The target is a bacterial YdhG-like domain-containing protein: MAENKTRANDASVRAYLDAIPDAARRQDCEAIVAMMSRVTGAPPVMWGGSIVGFDSYHYKYASGREGDAPLAGFSSRKGDISIYLSCEVPPTDALRERLGRHKMGKACLYVRRLEDVDQQVLEQLVAEAAAATRARYGR

The starting binder is a 63-residue minibinder with three helices: QYHFSASEYRHLAVNSDVDQDEFFRVQREVDRNEDGDPERYRRASRRLDRLIERAIASLEAQQ

Folding the sequences together gives this model.
């Protein structure tokens, strides 16, 4: 068996969103759900206790490690929202300059509030990451 | 040696038995200290490396 992964269900996403105590954060997360659903064409699905994911792909490394992962996703964290840009190609400097207030980490983009960013630019970043992932891992 | 792309961190987080909250909290600490206090950066980086090692060992044990 090559699989040890987080399993999702539909009720878990609504419960996850409803458990967000801050109304502004919950509203931002609901907007991200709508945007990522639009970008990927897939409904939200929980991956473990904290990752809201959209669609999926299968990966396999030369080492033999393999599994499934969400094509796009995010988590509500203390202090900000982590947006998972799982692309093999990082966001361009031009897009990042237009995005607004954010922090770029190794595996994700950190945004405190959606009102701090240009949401059309954010959608473009997510769409480009998803497209790059589809190109890398097929479908 | 762990030269990971952005997608590889996500792959570990969703497919291993790592505690996701701890994993991303430590990853965030690394990110926050990259241009800050070098000792805090090194400490967070060593913590993240240990979590990655456990995650990989967990996946390998599942065979």
């Amino acid at each position: 068996m090559a699989e040890n992964k987080t399993r999702a269900n539909d009720a878990s996403v609504r419960a996850y969103l409803d458990a967000i105590p801050d109304a502004a954060r919950r509203q931002d997360c609901e907007a991200i759900v709508a945007m990522m659903s639009r970008v990927t064409g897939a409904p939200p699905v929980m991956w473990g206790g904290s990752i809201v994911g959209f669609d999926s792909y299968h990966y396999k490394y030369a080492s033999g490690r393999e599994g499934d992962a969400p094509l796009a996703g995010f988590s509500s964290r203390k202090g900000d929202i982590s947006i998972y840009l799982s692309c093999e190609v990082p966001p361009t400097d031009a897009l990042r300059e237009r995005l607004g207030r954010h922090k770029m980490g190794k595996a994700c983009l950190y945004v405190r509030r959606l009102e701090d960013v240009d949401q059309q630019v954010l959608e473009q970043l997510v769409a480009e990451a998803a497209a790059a992932t589809r190109a890398r891992y097929g479908r | 040696q762990y030269h990971f792309s952005a997608s590889e961190y996500r792959h570990l987080a969703v497919n291993s038995d790592v505690d996701q909250d701890e994993f991303f909290r430590v990853q965030r600490e690394v990110d926050r200290n990259e241009d800050g206090d070098p000792e805090r950066y090194r400490r967070a980086s060593r913590r993240l490396d240990r979590l990655i090692e456990r995650a990989i060992a967990s996946l390998e044990a599942q065979q």

The site consists mainly of target strands and loops. Binder helix 1 lies against the target's aromatic residues Trp47, Tyr57, Tyr59, Tyr61 and Tyr84, while helix 2 meets target Ile51, Arg77, Asp80 and Tyr110 and the loop around Lys106. All structures and effects on binding described here are computational predictions, not measurements. Each round makes one swap in the parent sequence, the best binder so far.

Round 1 tests Glu8Tyr in helix 1, where the glutamate rests against target Tyr61. Carrying this swap, the binder is predicted to attach much less firmly. No reliable bound arrangement emerges, so the cause is uncertain, although the bulky ring may not fit beside Tyr61.

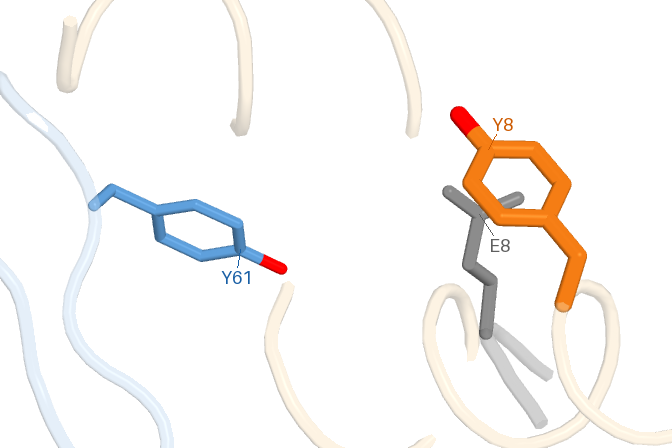
Glu8Tyr beside target Tyr61, with the old side chain in gray, the new one in orange and the target's residues in blue. In every panel, a dashed line is a polar contact in that particular model; the text counts only contacts that most of the models share.

Round 2 tests Gln62Lys in helix 3, where the glutamine grazes target Met1, Glu3 and Asn4. In the model, the Gln62Lys form performs about on a par with the parent sequence, which is retained. The lysine finds no lasting partner, suggesting that those light contacts contribute little.

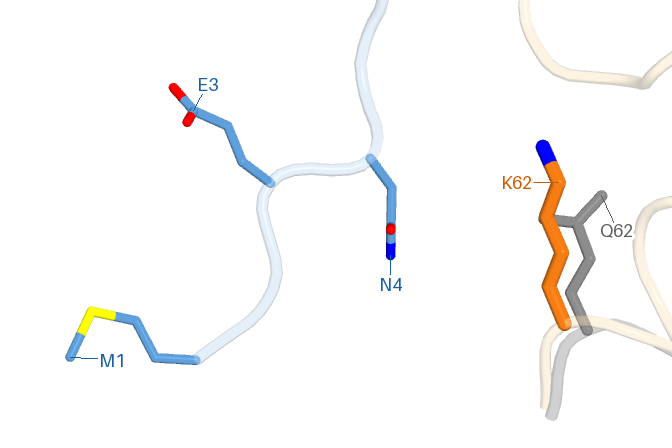
Gln62Lys with target Met1, Glu3 and Asn4.

In round 3, Asp31Leu replaces a helix 2 aspartate that sits against target Gly105 and Tyr110 and hydrogen-bonds to Tyr110 and the Lys106 backbone. If this swap is made, predicted binding is far poorer. The binder cannot be placed with confidence, plausibly because leucine's hydrocarbon side chain cannot supply those hydrogen bonds.

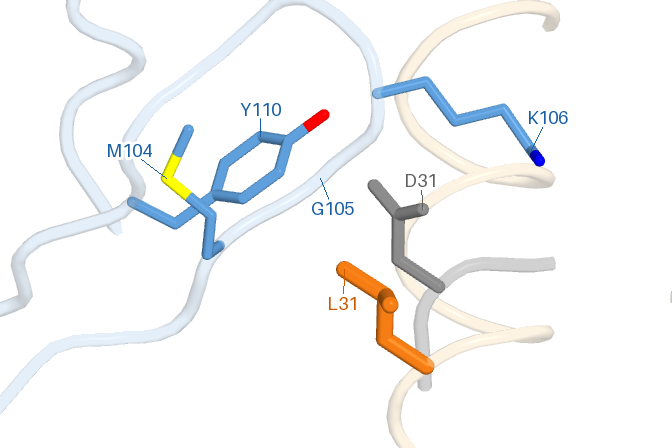
Asp31Leu with target Gly105, Lys106 and Tyr110.

Round 4 introduces Gln27Trp in helix 2, where the glutamine brushes target Lys106, Ala107 and Tyr110. After this swap, the binder is expected to show a large loss in affinity. The complex has no dependable geometry; the large indole may crowd the target loop.

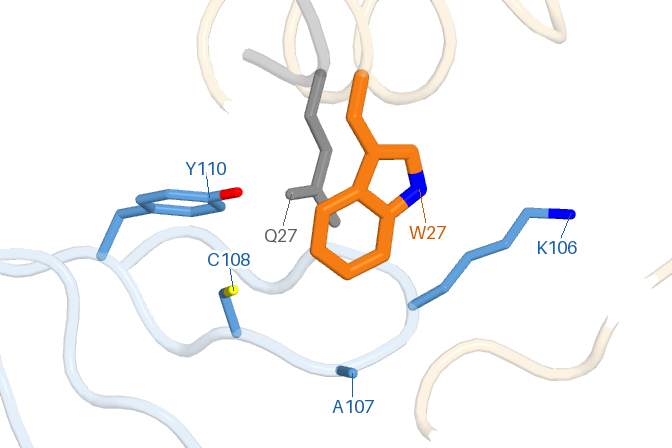
Gln27Trp with target Lys106, Ala107, Cys108 and Tyr110.

In round 5, Arg10Ile replaces a helix 1 arginine that lies against target Tyr84 and hydrogen-bonds to Ser86. The swap makes predicted binding stronger and is carried forward. Isoleucine keeps the Tyr84 contact without the hydrogen bond, so a compact hydrophobic group probably suits this aromatic surface better than a long, charged one. Elsewhere, binder His11 settles against target Tyr61, and binder Arg32 gains a salt bridge to target Asp80.

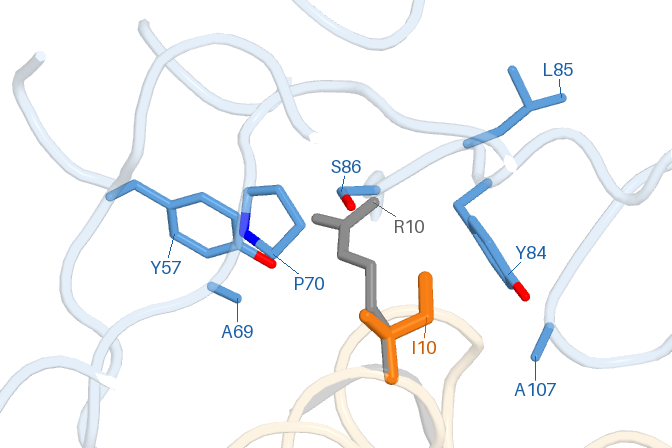
Arg10Ile with target residues including Tyr57, Tyr84 and Ser86.

Round 6 tests Gln20Trp in helix 2, where the glutamine contacts target Ile51 and hydrogen-bonds to the Trp47 backbone. On this prediction, the swap would make binding weaker. Tryptophan meets target Ile51 and Pro70 but loses the hydrogen bond, and binder Arg25 ends up near the similarly charged target Arg77. Either change could outweigh the added packing.

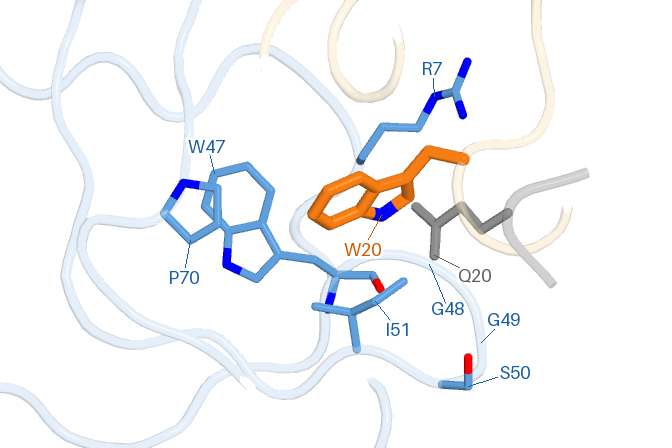
Gln20Trp with target residues including Trp47, Ile51 and Pro70.

In round 7, Asp35Ser alters a binder loop residue in marginal contact with target Lys103. Carrying serine, the binder is expected to attach less firmly. The new residue has no stable target contact, the salt bridge from binder Arg32 to target Asp80 disappears, and binder Ser7 gains a hydrogen bond to the target Ser86 backbone. These mixed changes do not clearly explain the loss.

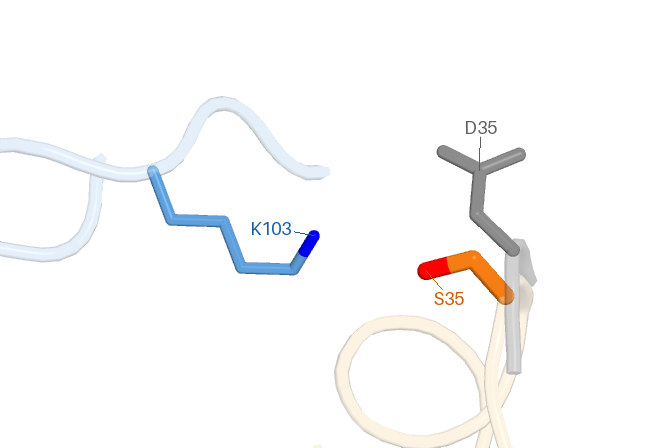
Asp35Ser with target Lys103.

Round 8 tests Phe24Arg in helix 2, where the ring nestles against target Ile51, Arg77 and Tyr84. The Phe24Arg form is computed to perform far worse than the parent sequence. Arginine instead forms a salt bridge with target Asp80 and leans on Tyr110. The new ion pair apparently cannot compensate for vacating a largely hydrophobic patch.

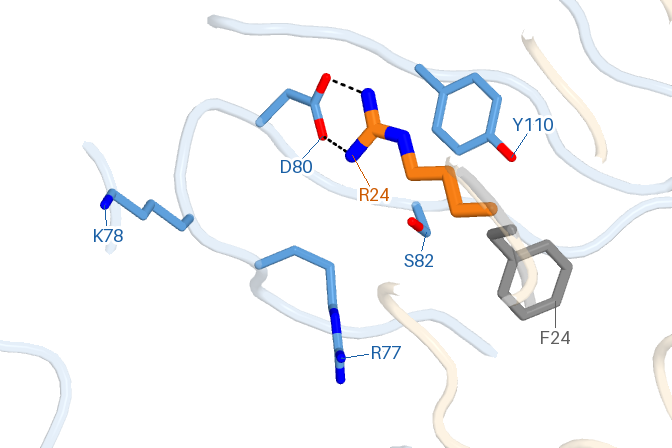
Phe24Arg with target Arg77, Asp80 and Tyr110, the old binder overlaid on the new pose.

In round 9, Asn15Val replaces a helix 1 asparagine that hydrogen-bonds to the backbone of target Asp68. If this swap is made, binding is expected to be much poorer. Valine only skims target Lys5, and its lack of a polar group for that backbone is the likely cost.

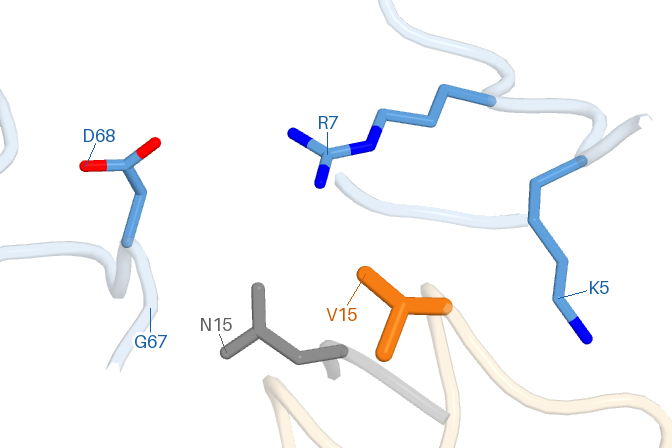
Asn15Val with target Lys5, Arg7, Gly67 and Asp68.

Round 10 introduces Val14Glu in helix 1, where the valine rests on target Trp47. After this swap, the binder shows a predicted loss in affinity. Glutamate still reaches Trp47, but the binder shifts and loses contacts with target Tyr61, Glu88 and Lys106. A charge is probably poorly accommodated on this nonpolar surface.

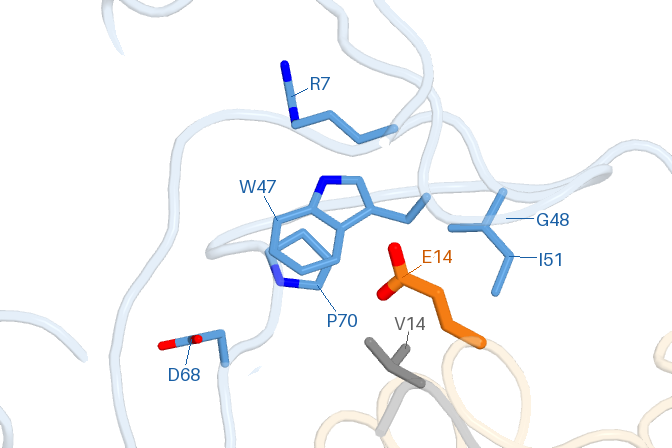
Val14Glu with target residues including Trp47, Ile51 and Pro70.

In round 11, Asp31Pro replaces the aspartate that engages target Gly105, Tyr110 and the Lys106 backbone. The swap makes modelled binding weaker. Proline just reaches Lys106, and the binder moves on the target. Like leucine, it lacks the aspartate's hydrogen bonds, which suggests a shared cause; it may also distort helix 2.

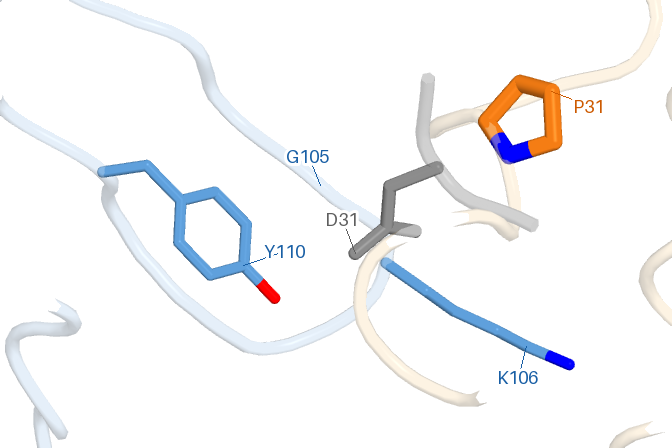
Asp31Pro with target Gly105, Lys106 and Tyr110.

Round 12 tests Gln27Leu, replacing a glutamine that lightly touches target Lys106 and Tyr110. On this prediction, the swap would make binding stronger, and it joins the parent sequence. Leucine packs against Lys106, and binder Phe24 gains contact with target Cys108, although the salt bridge from binder Arg32 is lost. A medium-sized hydrophobic group may fit along the lysine's carbon chain where tryptophan is too bulky.

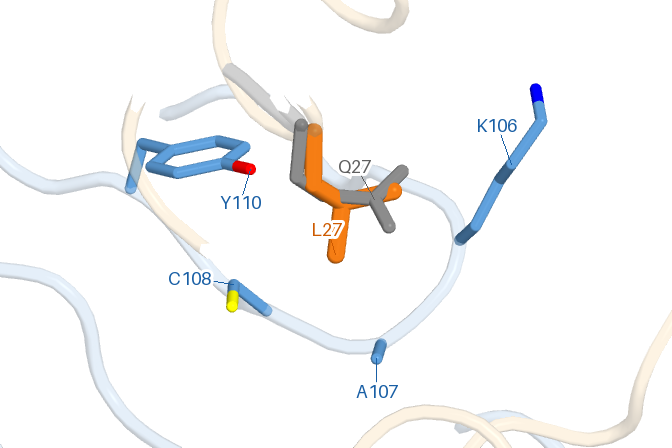
Gln27Leu with target Lys106, Ala107, Cys108 and Tyr110.

In round 13, Asp17Glu lengthens a binder loop side chain that has no persistent target contact. Carrying it, the binder is predicted to attach with about equal firmness, and the swap is not kept. Glutamate is similarly unengaged and preserves the charge, which probably explains the result.

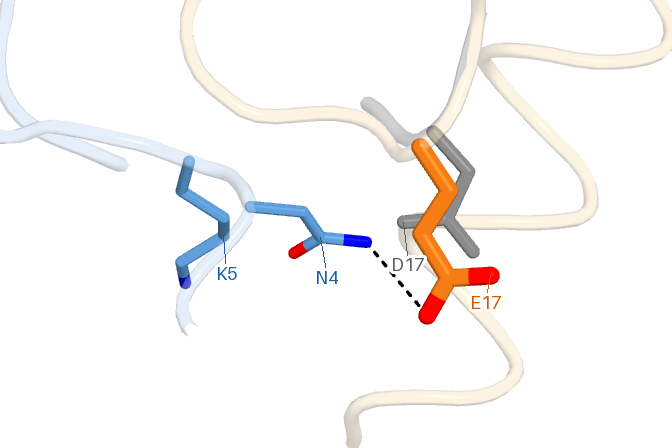
Asp17Glu with target Asn4 and Lys5.

Round 14 tests His11Trp in helix 1, where the histidine hydrogen-bonds to target Tyr57 and lies against Tyr57, Tyr59 and Ala69. In the model, this form performs roughly on a par with the parent sequence, which stays unchanged. Tryptophan leaves Tyr57 but spreads across target Tyr59, Tyr61, Arg65 to Gly67 and Ala69, hydrogen-bonding to the Gly67 backbone. The gains and losses appear to cancel.

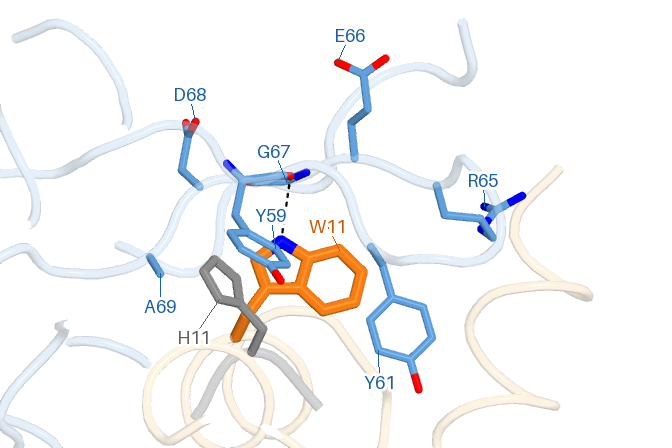
His11Trp with target residues including Tyr59, Tyr61, Gly67 and Ala69.

In round 15, Asp35Thr replaces the loop aspartate that grazes target Lys103. If this swap is made, predicted binding is comparable, and the parent sequence stands. Threonine, like serine, holds no lasting target contact. The contacts leave their different outcomes unexplained, though the two swaps are made in different parent sequences.

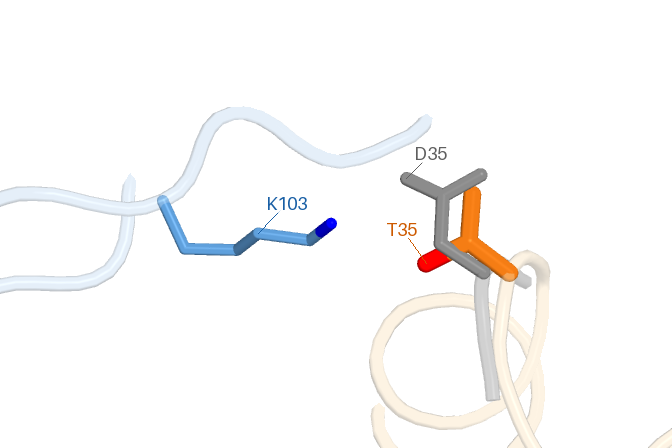
Asp35Thr with target Lys103.

Round 16 introduces Val14Phe, where the valine now touches target Ala69 and hydrogen-bonds through its backbone to target Thr6. After this swap, the binder is expected to show near parity in affinity, so valine is retained. Phenylalanine keeps a backbone link to Thr6 and contacts target Thr6, Trp47, Ile51 and Pro70, while binder His11 loses target Ala69. The patch seems to accept a larger nonpolar group without rewarding it.

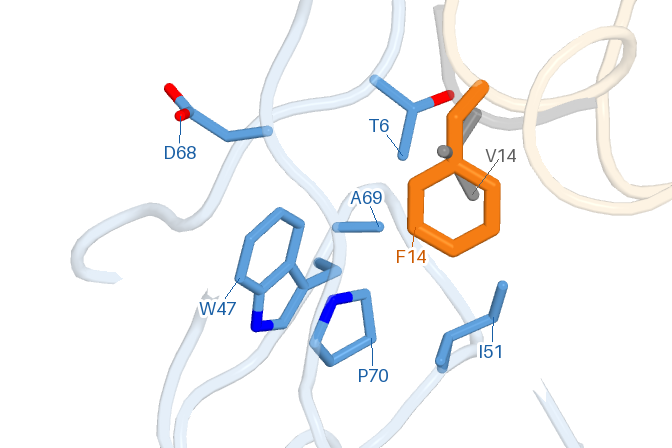
Val14Phe with target residues including Thr6, Trp47, Ile51 and Pro70.

In round 17, Gln62Ile replaces the helix 3 glutamine that brushes target Glu3 and Asn4. The swap makes computed binding stronger and is kept. Isoleucine has no stable target contact; elsewhere, binder Glu8 regains target Tyr61 and binder His11 loses target Ala69. These contacts do not explain the gain, which may be indirect.

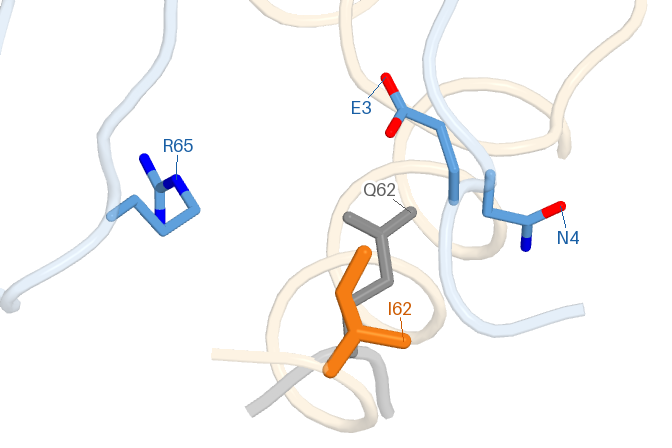
Gln62Ile with target Glu3, Asn4 and Arg65.

The best design carries Arg10Ile, Gln27Leu and Gln62Ile, has a confidently modelled interface, and is predicted to bind far better than the starting binder. Its sequence is: QYHFSASEYIHLAVNSDVDQDEFFRVLREVDRNEDGDPERYRRASRRLDRLIERAIASLEAIQ

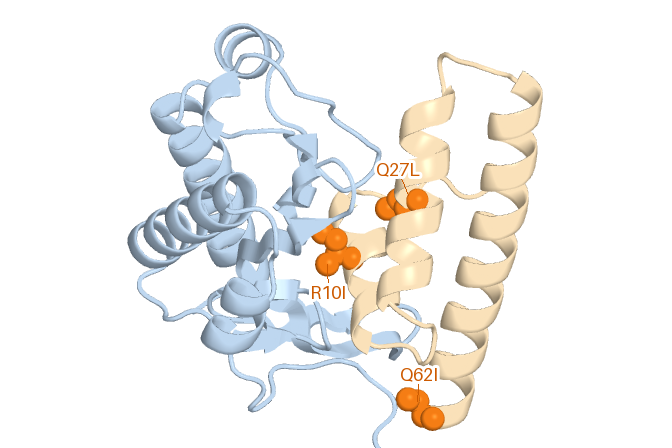
The final complex, with the target in pale blue, the binder in pale orange and the side chains that differ from the start as orange spheres.

Overall, the predictions favor a binder that combines hydrophobic packing with polar links to the target backbone, mainly from helices 1 and 2. The preferred packing places binder Ile10 on target Tyr84, binder Phe24 among target Ile51, Tyr84 and Cys108, and binder Leu27 along target Lys106. The polar anchors appear to be binder Asn15, bonded to the target Asp68 backbone, and binder Asp31, bonded to target Tyr110 and the Lys106 backbone. Binder Asp21 and Arg28 add salt bridges to target Arg77 and Asp80, respectively, although no swap tests them.

On the binder, the predictions allow histidine or tryptophan at position 11 and valine or phenylalanine at 14, and they prefer isoleucine at 62 for unclear reasons. They disfavor charged replacements at 14 and 24, the bulky aromatics tried at 8, 20 and 27, nonpolar residues at 15 and 31, and serine at 35.